The binder, a nanobody, covers a greasy patch on the target, an Sm domain-containing protein from the spider Trichonephila. Phenylalanines from neighbouring strands dominate this patch, and one strand edge beside it offers its backbone for hydrogen bonding. Polar loop residues border the patch, and the target chain ends in a run rich in basic residues. Every structure and every outcome described here was computed, not measured.

Target sequence: METGILFANIEKEVLESLLHQRVQINFNFDEKLIFSGYFRSFDAMFNVELTEVVNLYTGNSFGSGKFNGQNILYIRKDPLEYDHFFIRMDKK

Starting nanobody sequence: QVQLQESGGGLVQPGGSLRLSCAASGDISSFKNTGWYRQSPGKQRELVATIISFNITLHVYSVKGRFTISRENAKNAWYLQMNSLKPEDTGVYYCHAKTSGGRSSWGQGTQVTVSS

The two are predicted to dock like this:
Amino acid sequence: METGILFANIEKEVLESLLHQRVQINFNFDEKLIFSGYFRSFDAMFNVELTEVVNLYTGNSFGSGKFNGQNILYIRKDPLEYDHFFIRMDKK
Amino acid sequence: QVQLQESGGGLVQPGGSLRLSCAASGDISSFKNTGWYRQSPGKQRELVATIISFNITLHVYSVKGRFTISRENAKNAWYLQMNSLKPEDTGVYYCHAKTSGGRSSWGQGTQVTVSS
């Protein structure tokens, strides 16, 4: 399974390559804040906008979400395209 | 116990706009969630939009592109800008907060009626 791209110091061109695809993003300060959605845009501060958003920990769905880039740990293309389901890796 | 009070509701024609405000009686800087819910007659109260951890702004499908939640910690307040209103947006709108300790607080509600 490919790991996500570290968001700190991510190059603009790398982030642009993910536009309009379904992605996952997470936050290093709270494991319950992991979201998937279609990556629609980002701004000069690297804040990210997703649509058709799912919180992968709770299963809750939203039409849109905006996420502060300073708090994103990594971003990755949604590797499995699960419809509101996310299978966590086996815990130790 | 923080008290919440909504304002800005009213009667408006389809296609119109309203701005709701939620004023908190105390400091909101530590709140985990600040949001808006609504309840139509005969239905359960439903989430409309929320701001989580100051960093994450979420809107439900039915209001995407029409409503915008915002928050001003310095004023102990958050807002719902409601544009392109439809009759199905009619209901009582409640502000909601979840504190750092996980306790929920609710306003008493403000009526929004979208009708010609």

In the starting model, the second binding loop (CDR2) and the framework just after it made the contacts. Binder Ile56 sat among target Phe27, Leu33, Phe35 and Phe67, and binder Leu58 lay against Phe35, Phe62 and Phe67. Binder Ile52 touched target Leu33. Backbone hydrogen bonds joined binder Asn55 to target Asn68, Thr57 to Lys66, and His59 to Gly63 and Ser64. Asn55 also rested on target Asn68 and Asn71 and hydrogen-bonded to Asn71. In the framework, binder Tyr61 covered target Glu52, Ser61, Phe62 and Gly63, while Lys64 lay along Thr51, Gly63 and Ser64. Each step below altered the working design, meaning the best design up to that point.

### Step 1: S53N + T57A + S104E

The first mutations changed two CDR2 residues and one in CDR3. Binder Ser53 only grazed target Leu33, Thr57 held its backbone hydrogen bond with Lys66, and Ser104 had no steady contact. Predicted affinity increased, and the triple mutant became the working design. Asn53 now rested on target Phe29, and Ala57 kept the backbone bond to Lys66. Glu104 still touched nothing steadily. Asn55 lost its backbone bond and its packing against Asn68, and Ile56 lost Leu33. The backbone bond at 57 evidently did not need threonine's side chain, but the gain cannot be assigned to any one mutation.

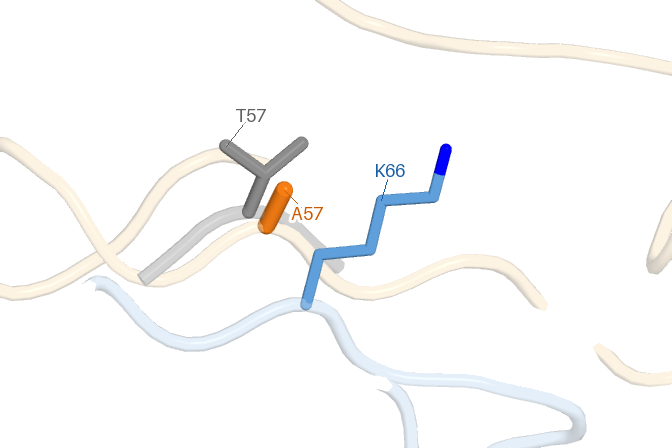
Close-up of T57A beside target Lys66, with the old side chain in gray, the new one in orange and the target residue in blue. In every panel, a dashed line is a polar contact in that particular model; only those that persist from model to model count as bonds in the text.

### Step 2: N33K + S100R

Asn33 in CDR1 and Ser100 in CDR3 had no steady target contacts, and each was exchanged for a positively charged residue. The variant scored far below the working design, which was kept. The model gave no trustworthy placement for the new side chains, so no contacts can be read from it. Added positive charge may have been unwelcome near the basic end of the target chain.

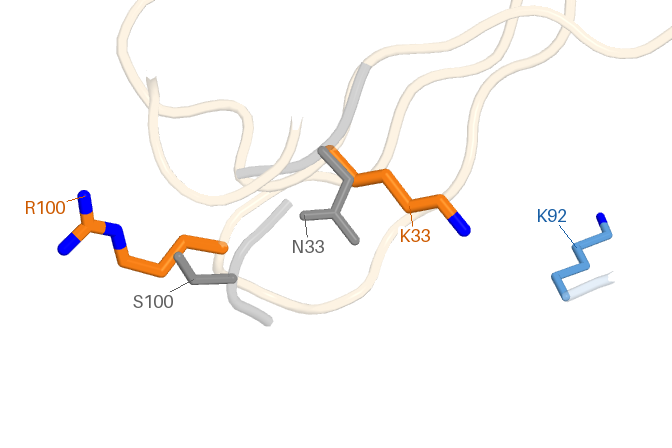
N33K and S100R laid onto the pose of the earlier design, with target Lys92 drawn.

### Step 3: N55D + L58K + E104L

In the working design, binder Asn55 hydrogen-bonded to target Asn71, and Leu58 lay against Phe35 and Phe62. Glu104 was free of steady contact. With all three replaced, the variant was predicted to bind much more tenuously, and the working design stood. Its binding position could not be modelled reliably. A likely contributor is the charged lysine at 58, poorly suited to a site lined with phenylalanines, though the other two mutations could also have mattered.

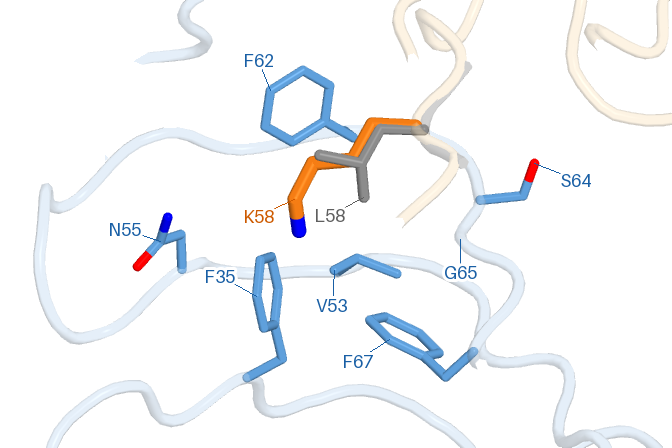
L58K laid onto the earlier pose, with target Phe35, Val53, Asn55, Phe62, Ser64, Gly65 and Phe67 drawn.

### Step 4: A57D + E104K

Binder Ala57 contributed its backbone hydrogen bond with target Lys66, and Glu104 had no steady partner. Predicted affinity decreased sharply, so neither mutation was carried forward. Yet Asp57 kept the backbone bond, and Lys104 remained without steady contact. Elsewhere the model even gained contacts: binder Lys32 formed a salt bridge with target Asp30, Ile52 met Leu33, and Asn55 met Phe29. The contacts do not explain the drop.

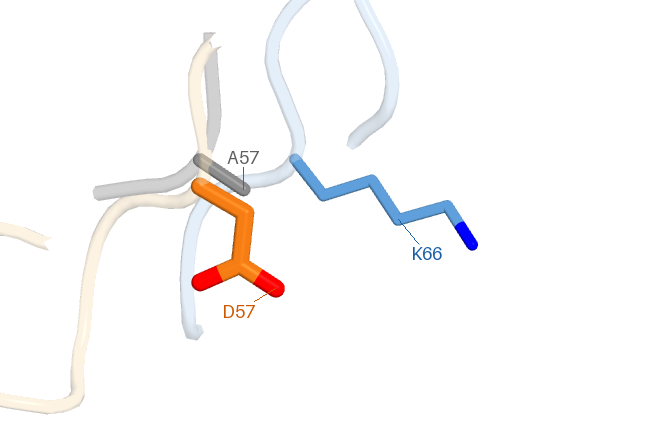
Close-up of A57D beside target Lys66.

### Step 5: L58M + E104L

Leu58, resting on target Phe35 and Phe62, was changed to methionine, and the contact-free Glu104 to leucine. The modelled interface deteriorated badly, and the working design was retained. No dependable pose emerged. Methionine is nonpolar like leucine, so a loss of greasy character at 58 is not an obvious cause; the reason stays open.

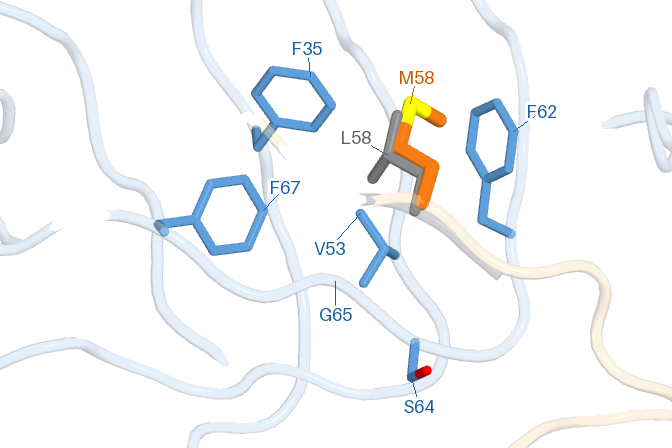
L58M laid onto the earlier pose, with target Phe35, Val53, Phe62, Ser64, Gly65 and Phe67 drawn.

### Step 6: T50S + I56P + L58W

Three CDR2 residues changed together. Thr50 brushed target Phe62, Ile56 packed among Phe27, Phe35 and Phe67, and Leu58 covered Phe35 and Phe62. The variant scored far below the working design and was dropped. Its placement on the target was too uncertain to interpret. Tryptophan is much larger than leucine and may not have fitted at 58, but the three effects cannot be separated.

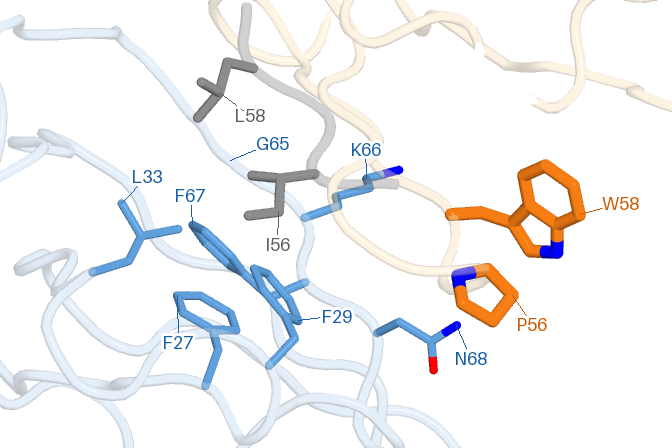
I56P and L58W laid onto the earlier pose, with target Phe27, Phe29, Leu33, Gly65, Lys66, Phe67 and Asn68 drawn.

### Step 7: N55A + K98R

Binder Asn55 still held its hydrogen bond to target Asn71, while Lys98 in CDR3 had no steady contact. The pair was predicted to bind more tightly, and both mutations entered the working design. Ala55 lost the bond to Asn71 but settled against Phe29 and Asn71, and a backbone hydrogen bond with Asn68 was again present. Arg98 made no steady contact. A small nonpolar side chain probably suits the place beside Phe29, although K98R was not tested separately.

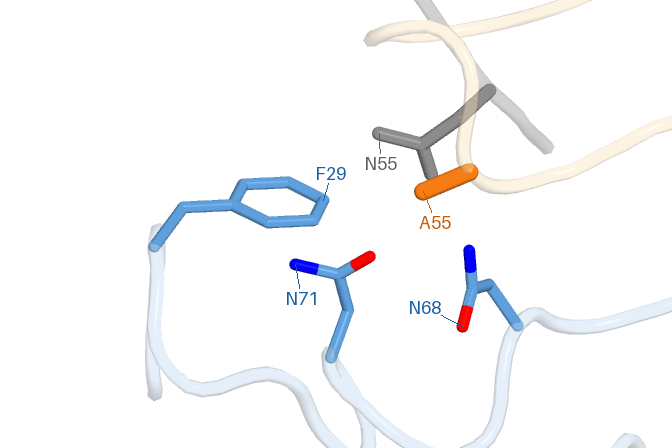
Close-up of N55A, with target Phe29, Asn68 and Asn71 drawn.

### Step 8: L58S + R98Y

By now binder Leu58 lay against target Phe35, Phe62 and Phe67, and Arg98 remained without a steady partner. Changing both brought a large fall in predicted affinity, and the working design was unchanged. The model could not place the variant with confidence. Serine is smaller and more polar than leucine, so it probably gave the phenylalanines too little greasy surface.

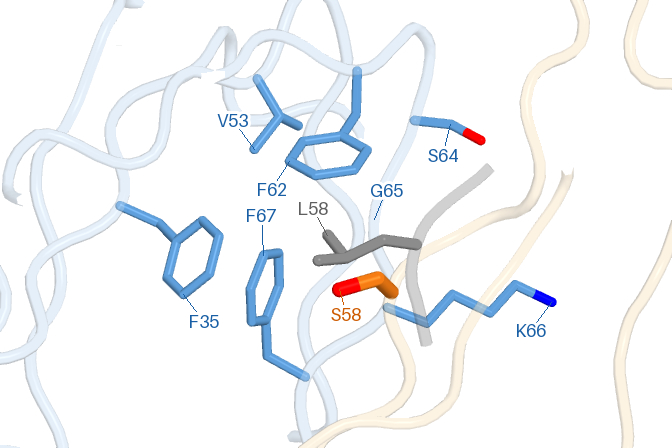
L58S laid onto the earlier pose, with target Phe35, Val53, Phe62, Ser64, Gly65, Lys66 and Phe67 drawn.

### Step 9: N53I + A57V

Binder Asn53 rested on target Phe29, and Ala57 kept its backbone bond with Lys66. Both became branched, nonpolar residues. The result was predicted to bind far more weakly, and the mutations were discarded. Ile53 still lay on Phe29, and Val57 still paired with Lys66. Since the listed contacts survived, they offer no explanation.

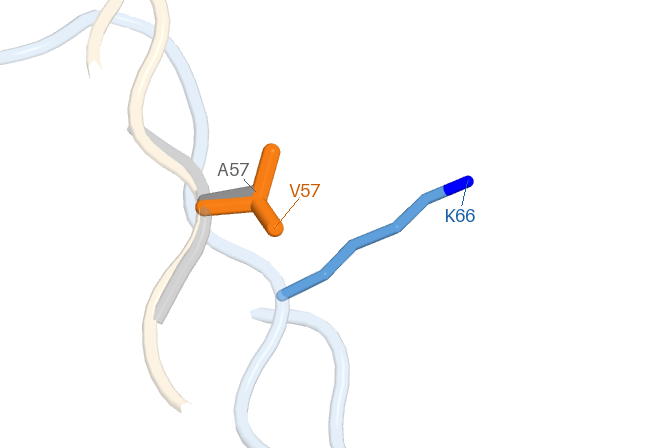
Close-up of A57V beside target Lys66.

### Step 10: N53V + I56S

Asn53 was again touching target Phe29, and Ile56 was nestled among Phe27, Phe35 and Phe67. With valine and serine in their places, the modelled interface deteriorated severely; the working design stayed. No reliable contacts could be assigned. Small, polar serine probably served the three phenylalanines poorly, but N53V may have shared in the loss.

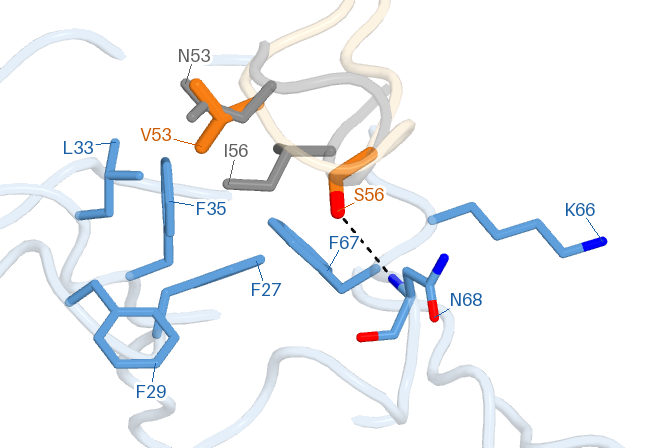
Close-up of N53V and I56S, with target Phe27, Phe29, Leu33, Phe35, Lys66, Phe67 and Asn68 drawn.

### Step 11: A57D + L58M

Here Ala57, backbone-bonded to target Lys66, and its neighbour Leu58, packed against Phe35, Phe62 and Phe67, were replaced together. Predicted affinity fell far below that of the working design, which was kept. Asp57 preserved the backbone bond. Met58 touched Phe35, Phe62 and Phe67, and reached Val53 as well. Once more, the visible contacts do not account for the loss.

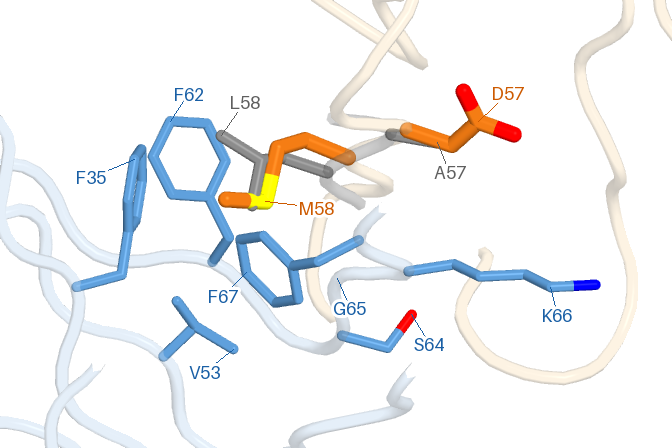
Close-up of A57D and L58M, with target Phe35, Val53, Phe62, Ser64, Gly65, Lys66 and Phe67 drawn.

### Step 12: A55V + I56L + E104N

Ala55 touched target Phe29 and Asn71 and shared a backbone bond with Asn68. Ile56 filled the space by Phe27, Phe35 and Phe67, and Glu104 was free. The triple mutant scored far below the working design and was not adopted. It lacked a dependable pose. Valine is larger than alanine and may have been crowded at 55, but I56L and E104N cannot be excluded.

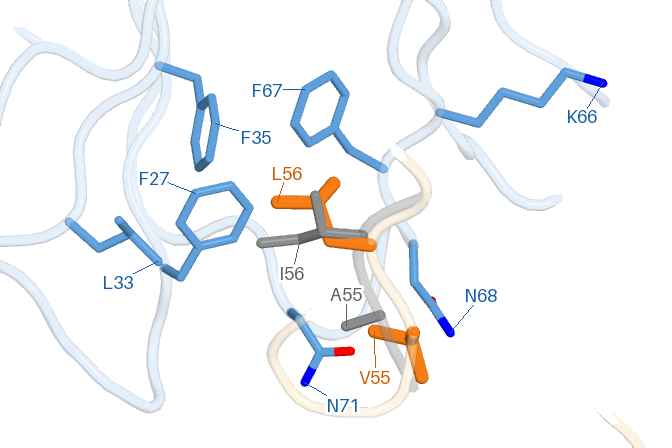
A55V and I56L laid onto the earlier pose, with target Phe27, Leu33, Phe35, Lys66, Phe67, Asn68 and Asn71 drawn.

### Step 13: I56M + A57Q + L58Y

Three consecutive residues changed: Ile56 against target Phe27, Phe35 and Phe67; Ala57 with its backbone bond to Lys66; and Leu58 against Phe35, Phe62 and Phe67. A steep drop in predicted affinity followed, leaving the working design in place. The model offered no firm view of the new contacts. Tyrosine is bulkier and more polar than leucine, a possible problem at 58, but nothing here isolates it.

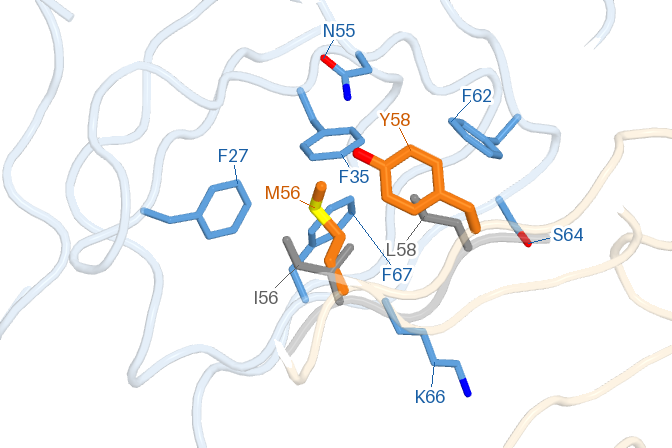
I56M and L58Y laid onto the earlier pose, with target Phe27, Phe35, Asn55, Phe62, Ser64, Lys66 and Phe67 drawn.

### Step 14: N33E + F54E

Binder Asn33 had no steady contact, and Phe54 only skimmed target Asn68. Both became glutamate. The modelled interface improved, and the two mutations joined the working design. Glu54 touched Asn68 as lightly as before, and Glu33 gained no steady contact. The added negative charge may be attracted at longer range to the target's basic end, but no salt bridge was seen.

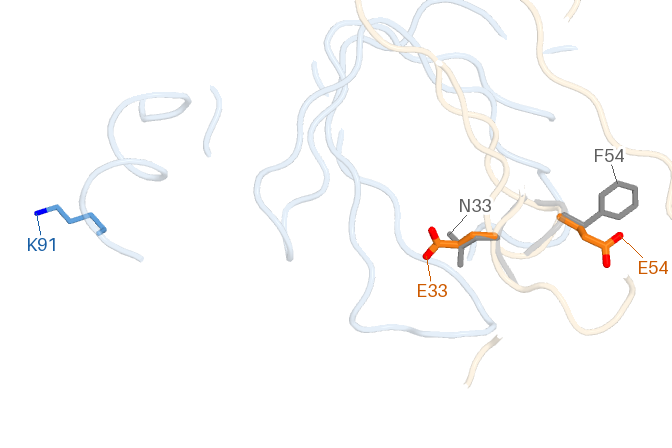
Close-up of N33E and F54E, with target Lys91 drawn.

### Step 15: E54D + A55S

Glu54 lightly touched target Asn68, while Ala55 lay on Phe29 and Asn71 and held the backbone bond with Asn68. The double mutant was predicted to bind more weakly, and the working design was kept. Asp54 lost the light touch. Ser55 retained all of alanine's contacts and added a hydrogen bond to Asn71. That extra bond did not rescue the pair; serine's greater polarity may have carried a cost.

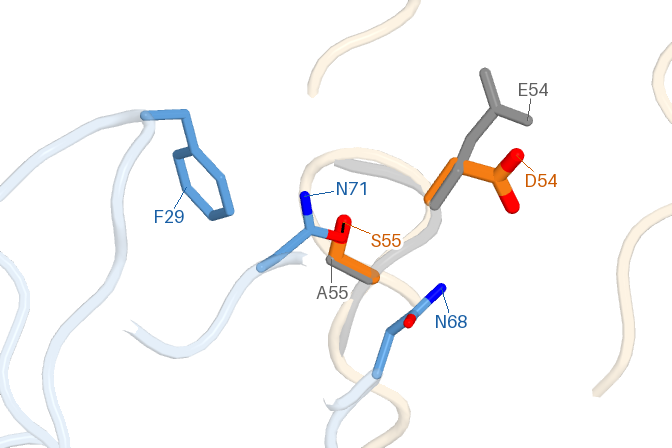
Close-up of E54D and A55S, with target Phe29, Asn68 and Asn71 drawn.

### Step 16: E54Y + I56V + A57F

Glu54 still skimmed target Asn68, Ile56 lay among Phe27, Phe35 and Phe67, and Ala57 had its backbone bond with Lys66. Predicted affinity was essentially unchanged, and the mutations were not carried forward. Tyr54 made a hydrogen bond to Asn68 through its own backbone. Val56 kept all three phenylalanine contacts, and Phe57 kept the backbone bond while also covering Lys66. Leu58 regained Phe67. Valine, branched and nonpolar like isoleucine, probably filled much the same role at 56.

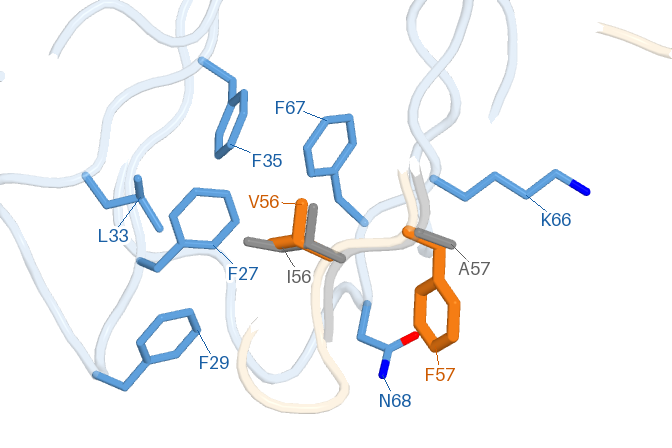
Close-up of I56V and A57F, with target Phe27, Phe29, Leu33, Phe35, Lys66, Phe67 and Asn68 drawn.

### The best design and what the target favors

The best design was the one reached at step 14. It carried N33E, S53N, F54E, N55A, T57A, K98R and S104E, and its predicted affinity was far above that of the start.

Final nanobody sequence: QVQLQESGGGLVQPGGSLRLSCAASGDISSFKETGWYRQSPGKQRELVATIINEAIALHVYSVKGRFTISRENAKNAWYLQMNSLKPEDTGVYYCHARTSGGRESWGQGTQVTVSS

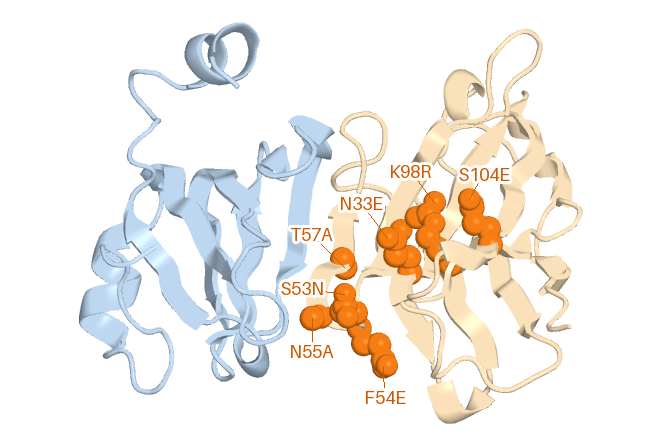
The whole final complex, with the target in pale blue, the binder in pale orange and the side chains that differ from the start as orange spheres.

The predictions favor a greasy centre in CDR2. At binder position 56, facing target Phe27, Phe35 and Phe67, isoleucine was kept and valine appeared tolerable; proline, serine, leucine and methionine all came with large losses. At 58, against Phe35 and Phe62, leucine was never improved upon. Lysine, serine, methionine, tryptophan and tyrosine each accompanied a steep fall, always alongside other mutations.

Beside target Phe29, the predictions favor small alanine at 55 and asparagine at 53. Aspartate, valine and serine at 55, and isoleucine and valine at 53, all appeared in weaker variants. At 57, the backbone bond to target Lys66 should be preserved, but it is not sufficient: aspartate kept it in two much weaker variants, as did valine in another. Alanine served well, and phenylalanine appeared in a variant that held level.

His59, Tyr61 and Lys64 kept their contacts with the target's Gly63 and Ser64 region and were never varied, so keeping them is the cautious choice. Around the edges, the predictions lean towards negative charge at 33 and 54 and away from added positive charge at 33 and 100. Because every step combined mutations, these preferences are best treated as leads for single-mutation tests.